The target was a cyclophilin-like domain-containing protein from Bacteroidota, and the sequence used may be a single domain of it. Its site spanned strands and loops, where aromatic side chains lay among acidic and polar ones.

Target sequence: MSQDPQKATEVILKVGEKKFKAKFNNSTTAKDVLSKLPYTVNLDQYEFDYCGIIPAPLAFDEADKHNGWTNGDICLADNYFTILYAGEEQSASHTGLIKIGEVEDKNQLSEIKNLGSNIRLTVSSSI

The binder was a nanobody, which began as: QLQLVETGGGLVKPGGSLRLSCVVSGFDVSLYWMAWVRQAPGKELEWVSSIFSRGGYIYYEDSVKGRFTISTDNAKNTLYLQMSSLKPEDTAVYYCARESRFSGDFDYWGQGTQVTVSS

Structure prediction before any mutation:
Amino acid sequence: MSQDPQKATEVILKVGEKKFKAKFNNSTTAKDVLSKLPYTVNLDQYEFDYCGIIPAPLAFDEADKHNGWTNGDICLADNYFTILYAGEEQSASHTGLIKIGEVEDKNQLSEIKNLGSNIRLTVSSSI
Amino acid sequence: QLQLVETGGGLVKPGGSLRLSCVVSGFDVSLYWMAWVRQAPGKELEWVSSIFSRGGYIYYEDSVKGRFTISTDNAKNTLYLQMSSLKPEDTAVYYCARESRFSGDFDYWGQGTQVTVSS
Repeated sequence: MSQDPQKATEVILKVGEKKFKAKFNNSTTAKDVLSKLPYTVNLDQYEFDYCGIIPAPLAFDEADKHNGWTNGDICLADNYFTILYAGEEQSASHTGLIKIGEVEDKNQLSEIKNLGSNIRLTVSSSI
Repeated sequence: QLQLVETGGGLVKPGGSLRLSCVVSGFDVSLYWMAWVRQAPGKELEWVSSIFSRGGYIYYEDSVKGRFTISTDNAKNTLYLQMSSLKPEDTAVYYCARESRFSGDFDYWGQGTQVTVSS
């Protein structure tokens, strides 16, 4: 388990003309994504998340894996990039998730849920 | 609380048709990859067809292409397999199954329904 100070990097989640602020943590995986900005992934809508296969393997630390999520979490799960907008109360049975960030304004999760059945997400720097 | 219940199996002659139904409760069938998987006597499980209704994706195993049609009725939360031009080698127990989130395995299965194609 990492003992690093809590640090966050502001990013922008872009879907078409819509933009959402997020913050990425200091995990190995988050740092790898940040080194590849702008980072683009195609995501399909599921019951609790937008989820899609990453275009190339991302670095990760096994020690960062955990079970469950809080709504708003952005995670790597095996080969999947996911933005989890719902279902936290039912999430504990889901294993192997690596949190890499979270949507900054949780009031935007309903708007995120309504983005459509398939989205092209680009993570970009906040500057 | 999650439940998948298959119906519609039976005995049919070669060249005949059957429609299998899988009534789903406890989750929205359109928001998951759903599959039909079959097992002939003494054989391993064989994937038949998959659908992700929300995303508009449908796939078939080669031996059933053009003969079988997978679909959903989202208002009834039901998965279907329309089978036509049935052959004796289609004889099997047919299961509907839900693909697990994040692992690619199937996490929930129905009880199965028997399809027998025999003259």

Every structure and outcome here was computed, and none was measured in an assay. Residues are numbered sequentially along each chain, not by an antibody scheme.

At the start, the nanobody's CDR1 and CDR2 loops met the target stretch D44, Q45, Y46 and E47, while CDR3 reached target D49 and a patch around A77 and T82. Each variant was compared with the parent sequence, meaning the best design up to that point.

## Variant 1: F52Y/R54N

In CDR2, F52 lay against target D44 and Y46, while R54 hydrogen-bonded to target Q45 and touched S117. F52Y/R54N was predicted to destabilize the complex greatly. No reliable pose emerged, so the effects of the added hydroxyl and the shorter, neutral side chain could not be told apart.

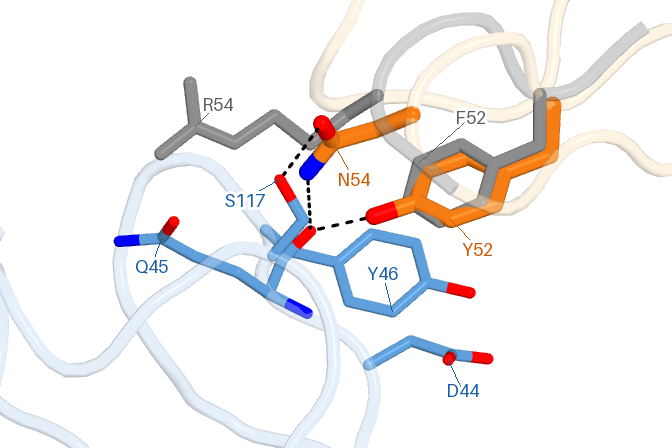
F52Y/R54N, with old side chains in gray, new ones in orange, and target D44, Q45, Y46 and S117 in blue. In every panel, a dashed line is a polar contact in that particular model; the text follows the consensus of the predictions, so the two can differ.

## Variant 2: L31N/R54H

L31N/R54H changed the CDR1 leucine resting on target Y46 and E47, along with the arginine beside target Q45 and S117. The prediction was a much less stable complex, with no dependable placement of the nanobody. An amide may cover a tyrosine ring less well than leucine, though the histidine could also have been responsible.

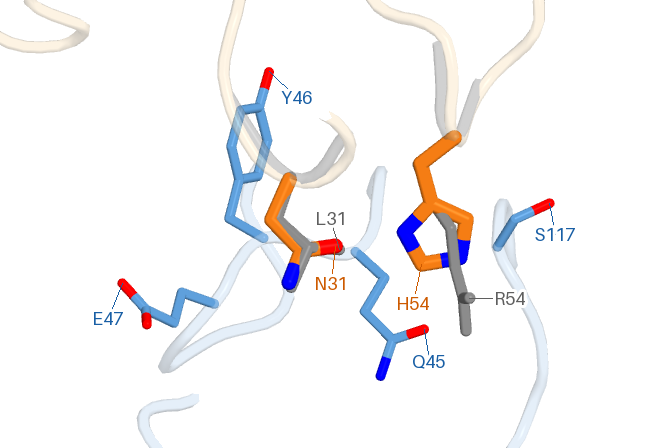
L31N/R54H overlaid on the parent's pose, near target Q45, Y46, E47 and S117.

## Variant 3: L31F/G55V

L31F/G55V enlarged the leucine on target Y46 and E47 and replaced a CDR2 glycine that had no lasting contact. This pair was predicted to stabilize the complex, and the variant became the parent sequence.

F31 extended to target Q45, and V55 settled against target D44 and S117. Nearby, binder R54 now also leaned on Q45, and binder Y57 touched and hydrogen-bonded to D44. Valine may have filled a gap and helped seat CDR2, although neither mutation was tested alone.

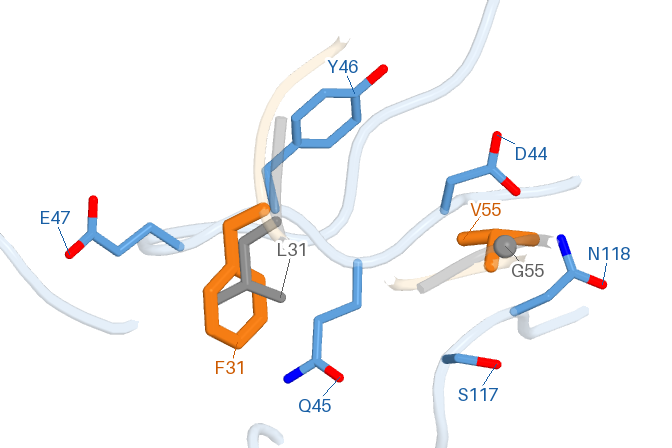
L31F/G55V with target D44 through E47, S117 and N118.

## Variant 4: R101K/F102R

In CDR3, R101 formed a salt bridge with target D49 and touched Y46 and H94, while F102 covered target C51, A77 and T82. With R101K/F102R, the modelled complex was severely destabilized, and its geometry was uncertain. Lysine keeps the charge but lacks arginine's flat guanidinium group, and a charge at 102 probably suited that weakly polar patch poorly.

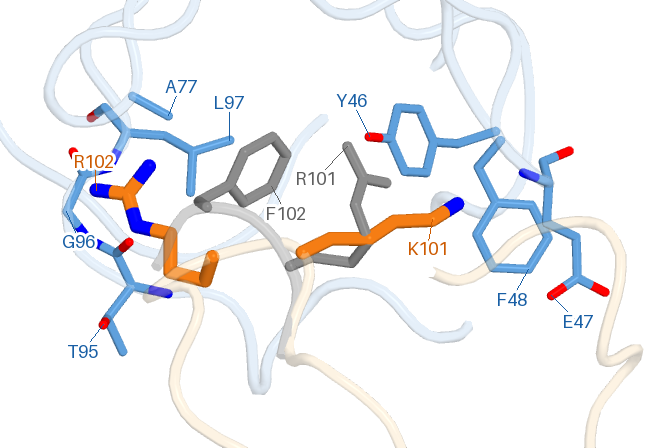
R101K/F102R placed on the parent's pose, with target residues including Y46, F48, A77 and L97.

## Variant 5: F31L/R54N

F31L/R54N restored leucine where phenylalanine had spanned target Q45 through E47, and shortened the arginine that met target Q45 and S117. Predicted stability rose, making this the new parent sequence.

L31 kept its hold on Y46 and E47, and N54 hydrogen-bonded to the backbone of Q45 while still touching S117. A short amide may make that bond at less cost in flexibility than arginine. R54N had also appeared in variant 1, which cast suspicion on F52Y there, though that variant lacked V55.

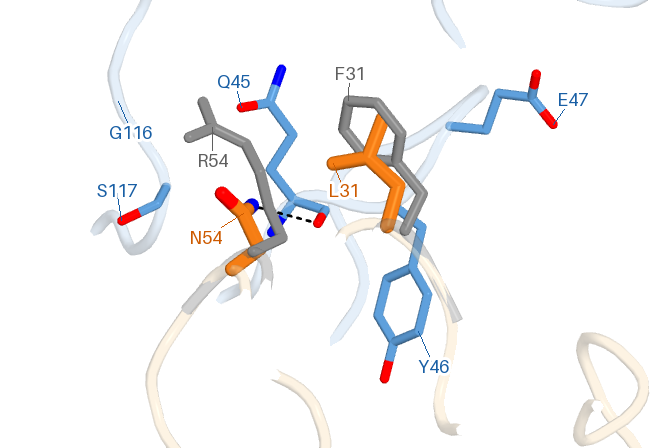
F31L/R54N beside target Q45, Y46, E47, G116 and S117.

## Variant 6: F52V/R101Q

F52V/R101Q altered binder residues that shared target Y46, with F52 also touching D44 and R101 reaching C51, H94 and the charge of D49. A large destabilization was predicted, and no credible pose was found. Losing the aromatic ring, the salt bridge or both could account for it.

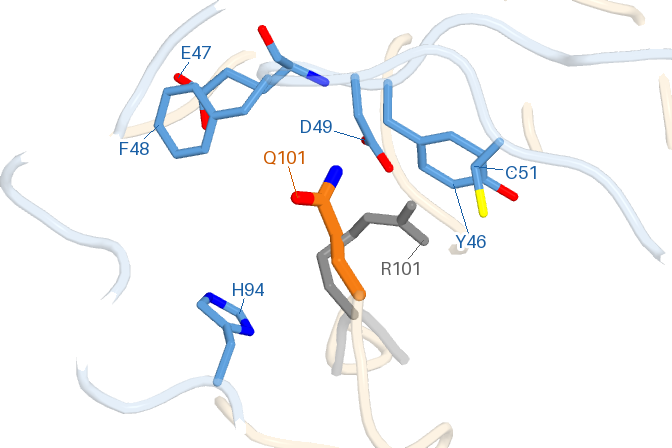
R101Q superimposed on the parent's pose, among target residues including Y46, D49, C51 and H94.

## Variant 7: L31P/Y57F

L31P/Y57F replaced the leucine on target Y46 and E47 and removed the hydroxyl from the CDR2 tyrosine bonded to target D44. The computed complex was far less stable, with no settled arrangement. Phenylalanine cannot donate a side-chain hydrogen bond to a carboxylate, and proline may have distorted CDR1.

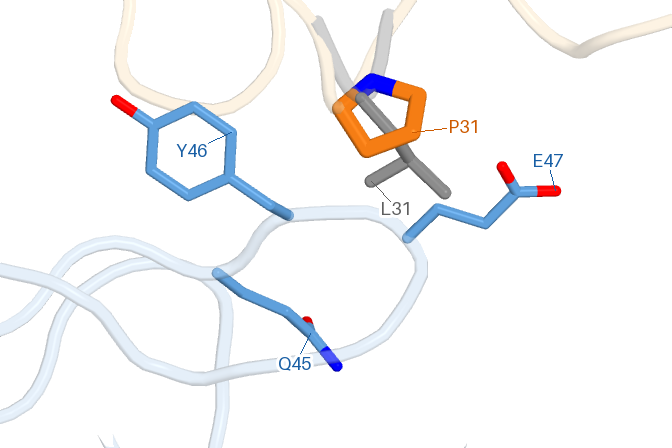
L31P laid onto the parent's pose, by target Q45, Y46 and E47.

## Variant 8: L31Y/F102M

In the parent sequence, L31 touched target Y46 and E47, and F102 nestled among target C51, A77, T82, L84 and H94. L31Y/F102M was predicted to destabilize the complex strongly. Y31 spanned Q45 through E47, but M102 retained only A77, suggesting that a flexible chain could not stand in for the broad ring.

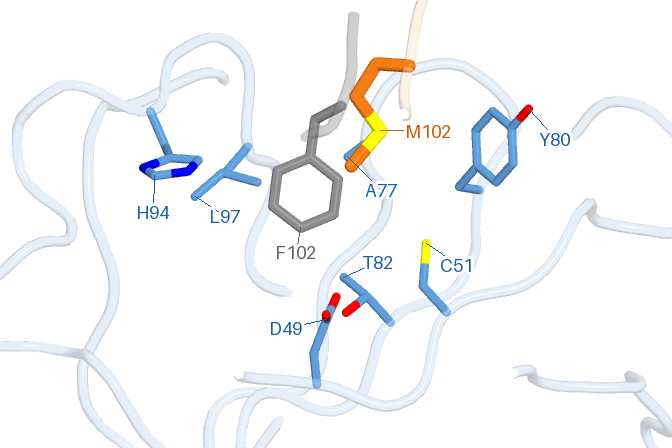
F102M with target residues including C51, A77, T82 and H94.

## Variant 9: L31F/F102M

L31F/F102M put phenylalanine in place of the leucine on target Y46 and E47, and methionine in place of the ring on the A77 patch. Predicted stability fell sharply. F31 contacted Q45 through E47, whereas M102 merely grazed target Y80. Because an earlier parent had carried F31, methionine was the likelier cause.

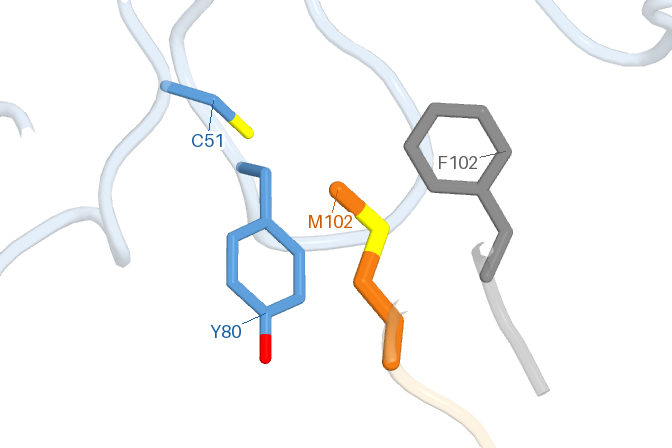
F102M near target C51 and Y80, with the parent binder laid onto the variant's pose.

## Variant 10: S103R/G104D

S103R/G104D introduced opposite charges at CDR3 positions that made no persistent contact with the target. The mutations were predicted to stabilize the complex and were carried into the parent sequence. Neither new residue engaged the target steadily, so the contacts did not explain the gain. An effect on loop shape was one possibility.

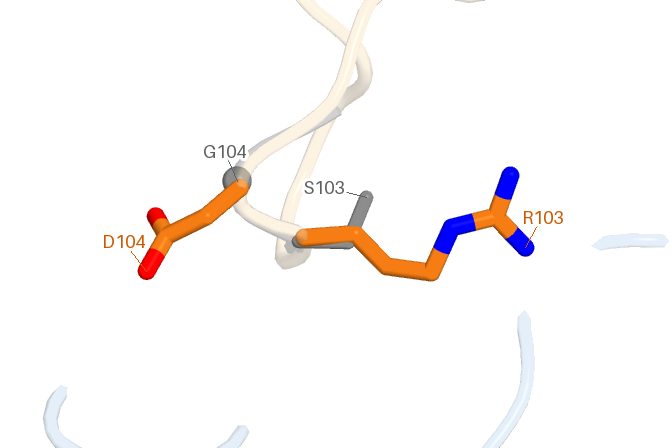
S103R/G104D, with no target residue near enough to draw.

## Variant 11: S30G/L31F

In CDR1, S30 had no regular partner on the target, while L31 sat on target Y46 and E47. S30G/L31F destabilized the modelled complex. F31 added contact with Q45, but binder F52 lost target D44 and binder N54 lost target S117. The larger ring or a more flexible CDR1 may have shifted how CDR2 sat.

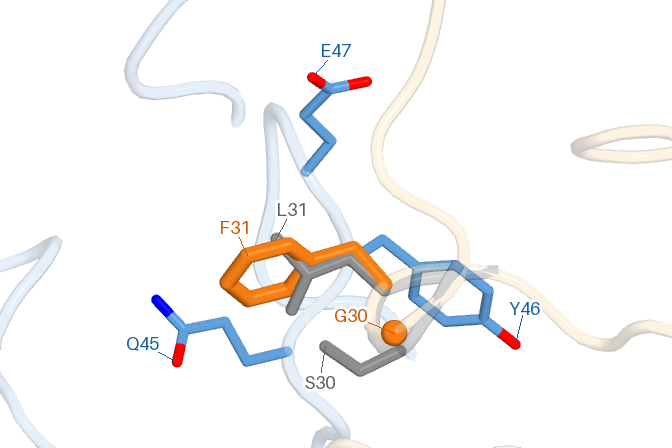
S30G/L31F alongside target Q45, Y46 and E47.

## Variant 12: F52R/D104G

F52R/D104G replaced the ring against target D44 and Y46 and returned position 104, which had no steady contact, to glycine. The calculation indicated a major loss of stability and gave no trustworthy pose. Earlier parents had carried G104, so F52R was the stronger suspect, even with an acidic target residue nearby.

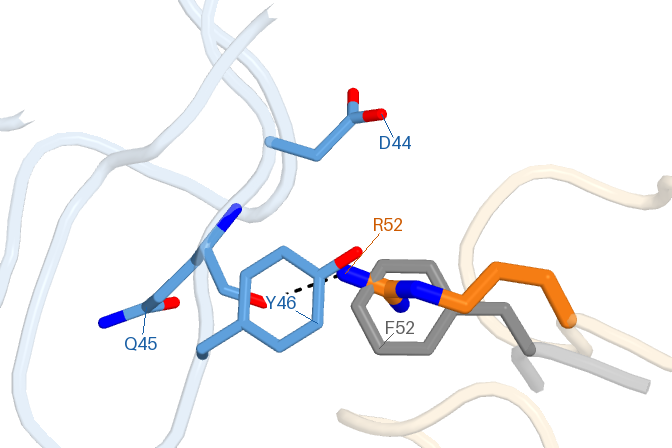
F52R next to target D44, Q45 and Y46.

## Variant 13: L31V/Y57H

L31V/Y57H shortened both the leucine on target Y46 and E47 and the tyrosine bonded to target D44. Together they were predicted to destabilize the complex heavily, leaving the pose unresolved. Histidine can form hydrogen bonds but may have lacked the reach, and valine may have covered Y46 less well.

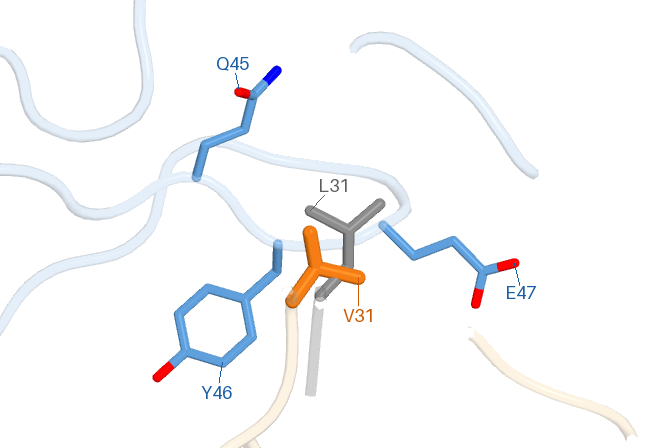
L31V with target Q45, Y46 and E47.

## Variant 14: L31F/D105G

L31F/D105G enlarged the leucine on target Y46 and E47 and removed a CDR3 carboxylate with no consistent target contact. Predicted stability was essentially unchanged, and the parent sequence was kept. F31 reached target Q45 and binder F102 gained target H94, while binder N54 lost target S117, changes that may have offset one another.

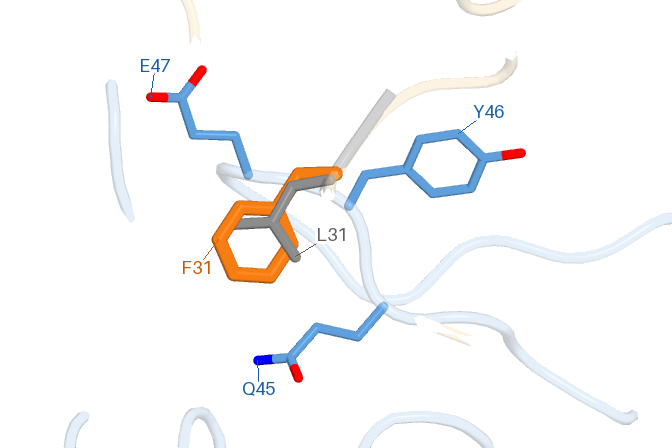
L31F beside target Q45, Y46 and E47.

## Variant 15: Y32N/Y57N

Binder Y32 and Y57 lay against target E47 and D44, respectively, each hydrogen-bonding to its acid. Y32N/Y57N left the predicted complex far less stable.

N32 kept a hydrogen bond to E47 without the packing, and N57 had no lasting contact. Binder L31 gained target Q45 and a backbone-to-backbone hydrogen bond with E47, but binder F52, V55 and R101 lost target D44, S117 and H94, respectively. Polarity alone apparently could not replace tyrosine's length and surface.

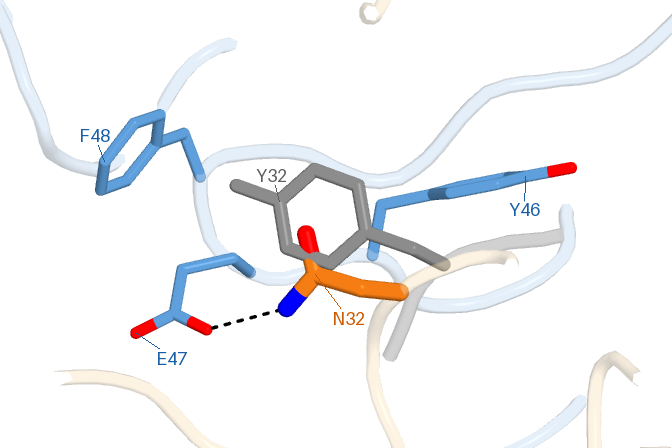
Y32N near target Y46, E47 and F48.

## Variant 16: L31F/F52N

L31F/F52N added a ring where leucine met target Y46 and E47, and removed the one against target D44 and Y46. Substantial destabilization was predicted, without a convincing pose. Since F31 had been tolerated elsewhere, the small polar residue at 52 probably did most of the damage.

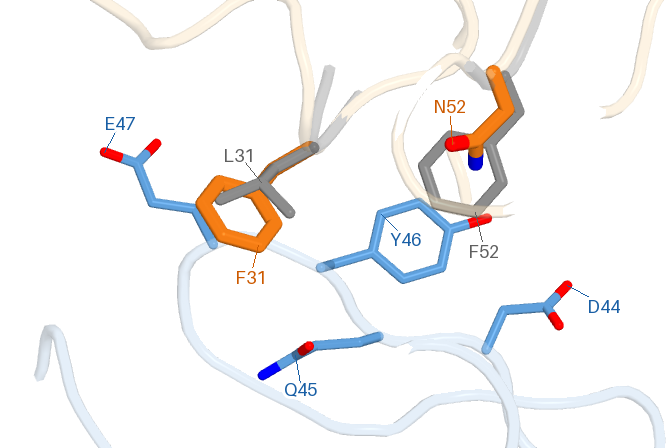
L31F/F52N with target D44 through E47.

## Variant 17: L31R/F52H

L31R/F52H exchanged the nonpolar side chains on target Y46 and its neighbors E47 and D44 for a charged chain and a polar ring. This was predicted to destabilize the complex greatly, and no clear binding geometry emerged. Either mutation may have deprived Y46 of hydrophobic cover.

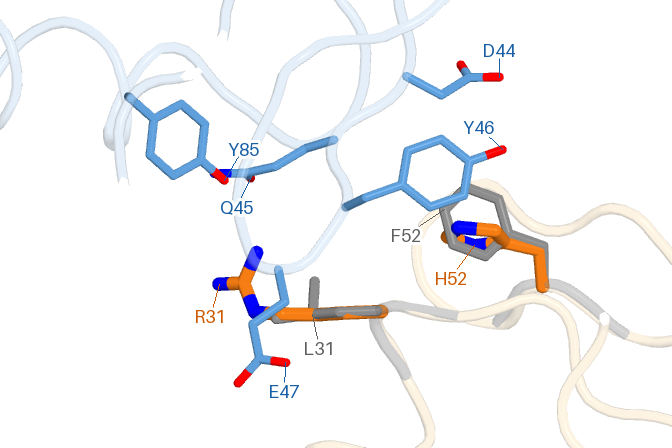
L31R/F52H overlaid on the parent's pose, with target D44 through E47 and Y85.

## The final design and its interface

The best design overall was variant 10: QLQLVETGGGLVKPGGSLRLSCVVSGFDVSLYWMAWVRQAPGKELEWVSSIFSNVGYIYYEDSVKGRFTISTDNAKNTLYLQMSSLKPEDTAVYYCARESRFRDDFDYWGQGTQVTVSS

It carried R54N/G55V/S103R/G104D, with position 31 back at leucine. Its complex was predicted to be far more stable than the starting one, and its interface was modelled with confidence.

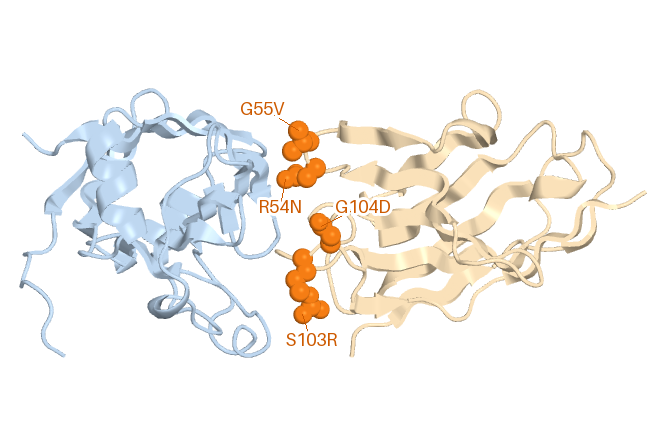
The whole final complex, with the target in pale blue, the binder in pale orange and the side chains of R54N/G55V/S103R/G104D as orange spheres.

Because mutations came in pairs, preferences at single positions remain inferences. The predictions favored surrounding target Y46 with binder L31, W33, F52 and R101, the arginine also pairing with target D49. W33 hydrogen-bonded to Y46 but was never varied, and position 31 could accept phenylalanine without a consistent benefit.

They also favored tyrosines at binder 32 and 57 for target E47 and D44, a short amide at 54 for the backbone of target Q45, and a small hydrophobic side chain at 55 against target D44, S117 and N118. In CDR3, phenylalanine at 102 suited target C51, A77 and T82, and R103 with D104 helped for reasons the contacts did not reveal.

The changes to avoid, by these predictions, were replacing F52 or F102, giving up arginine at 101, and stripping the binder's contacting tyrosines of their reach or hydroxyl groups.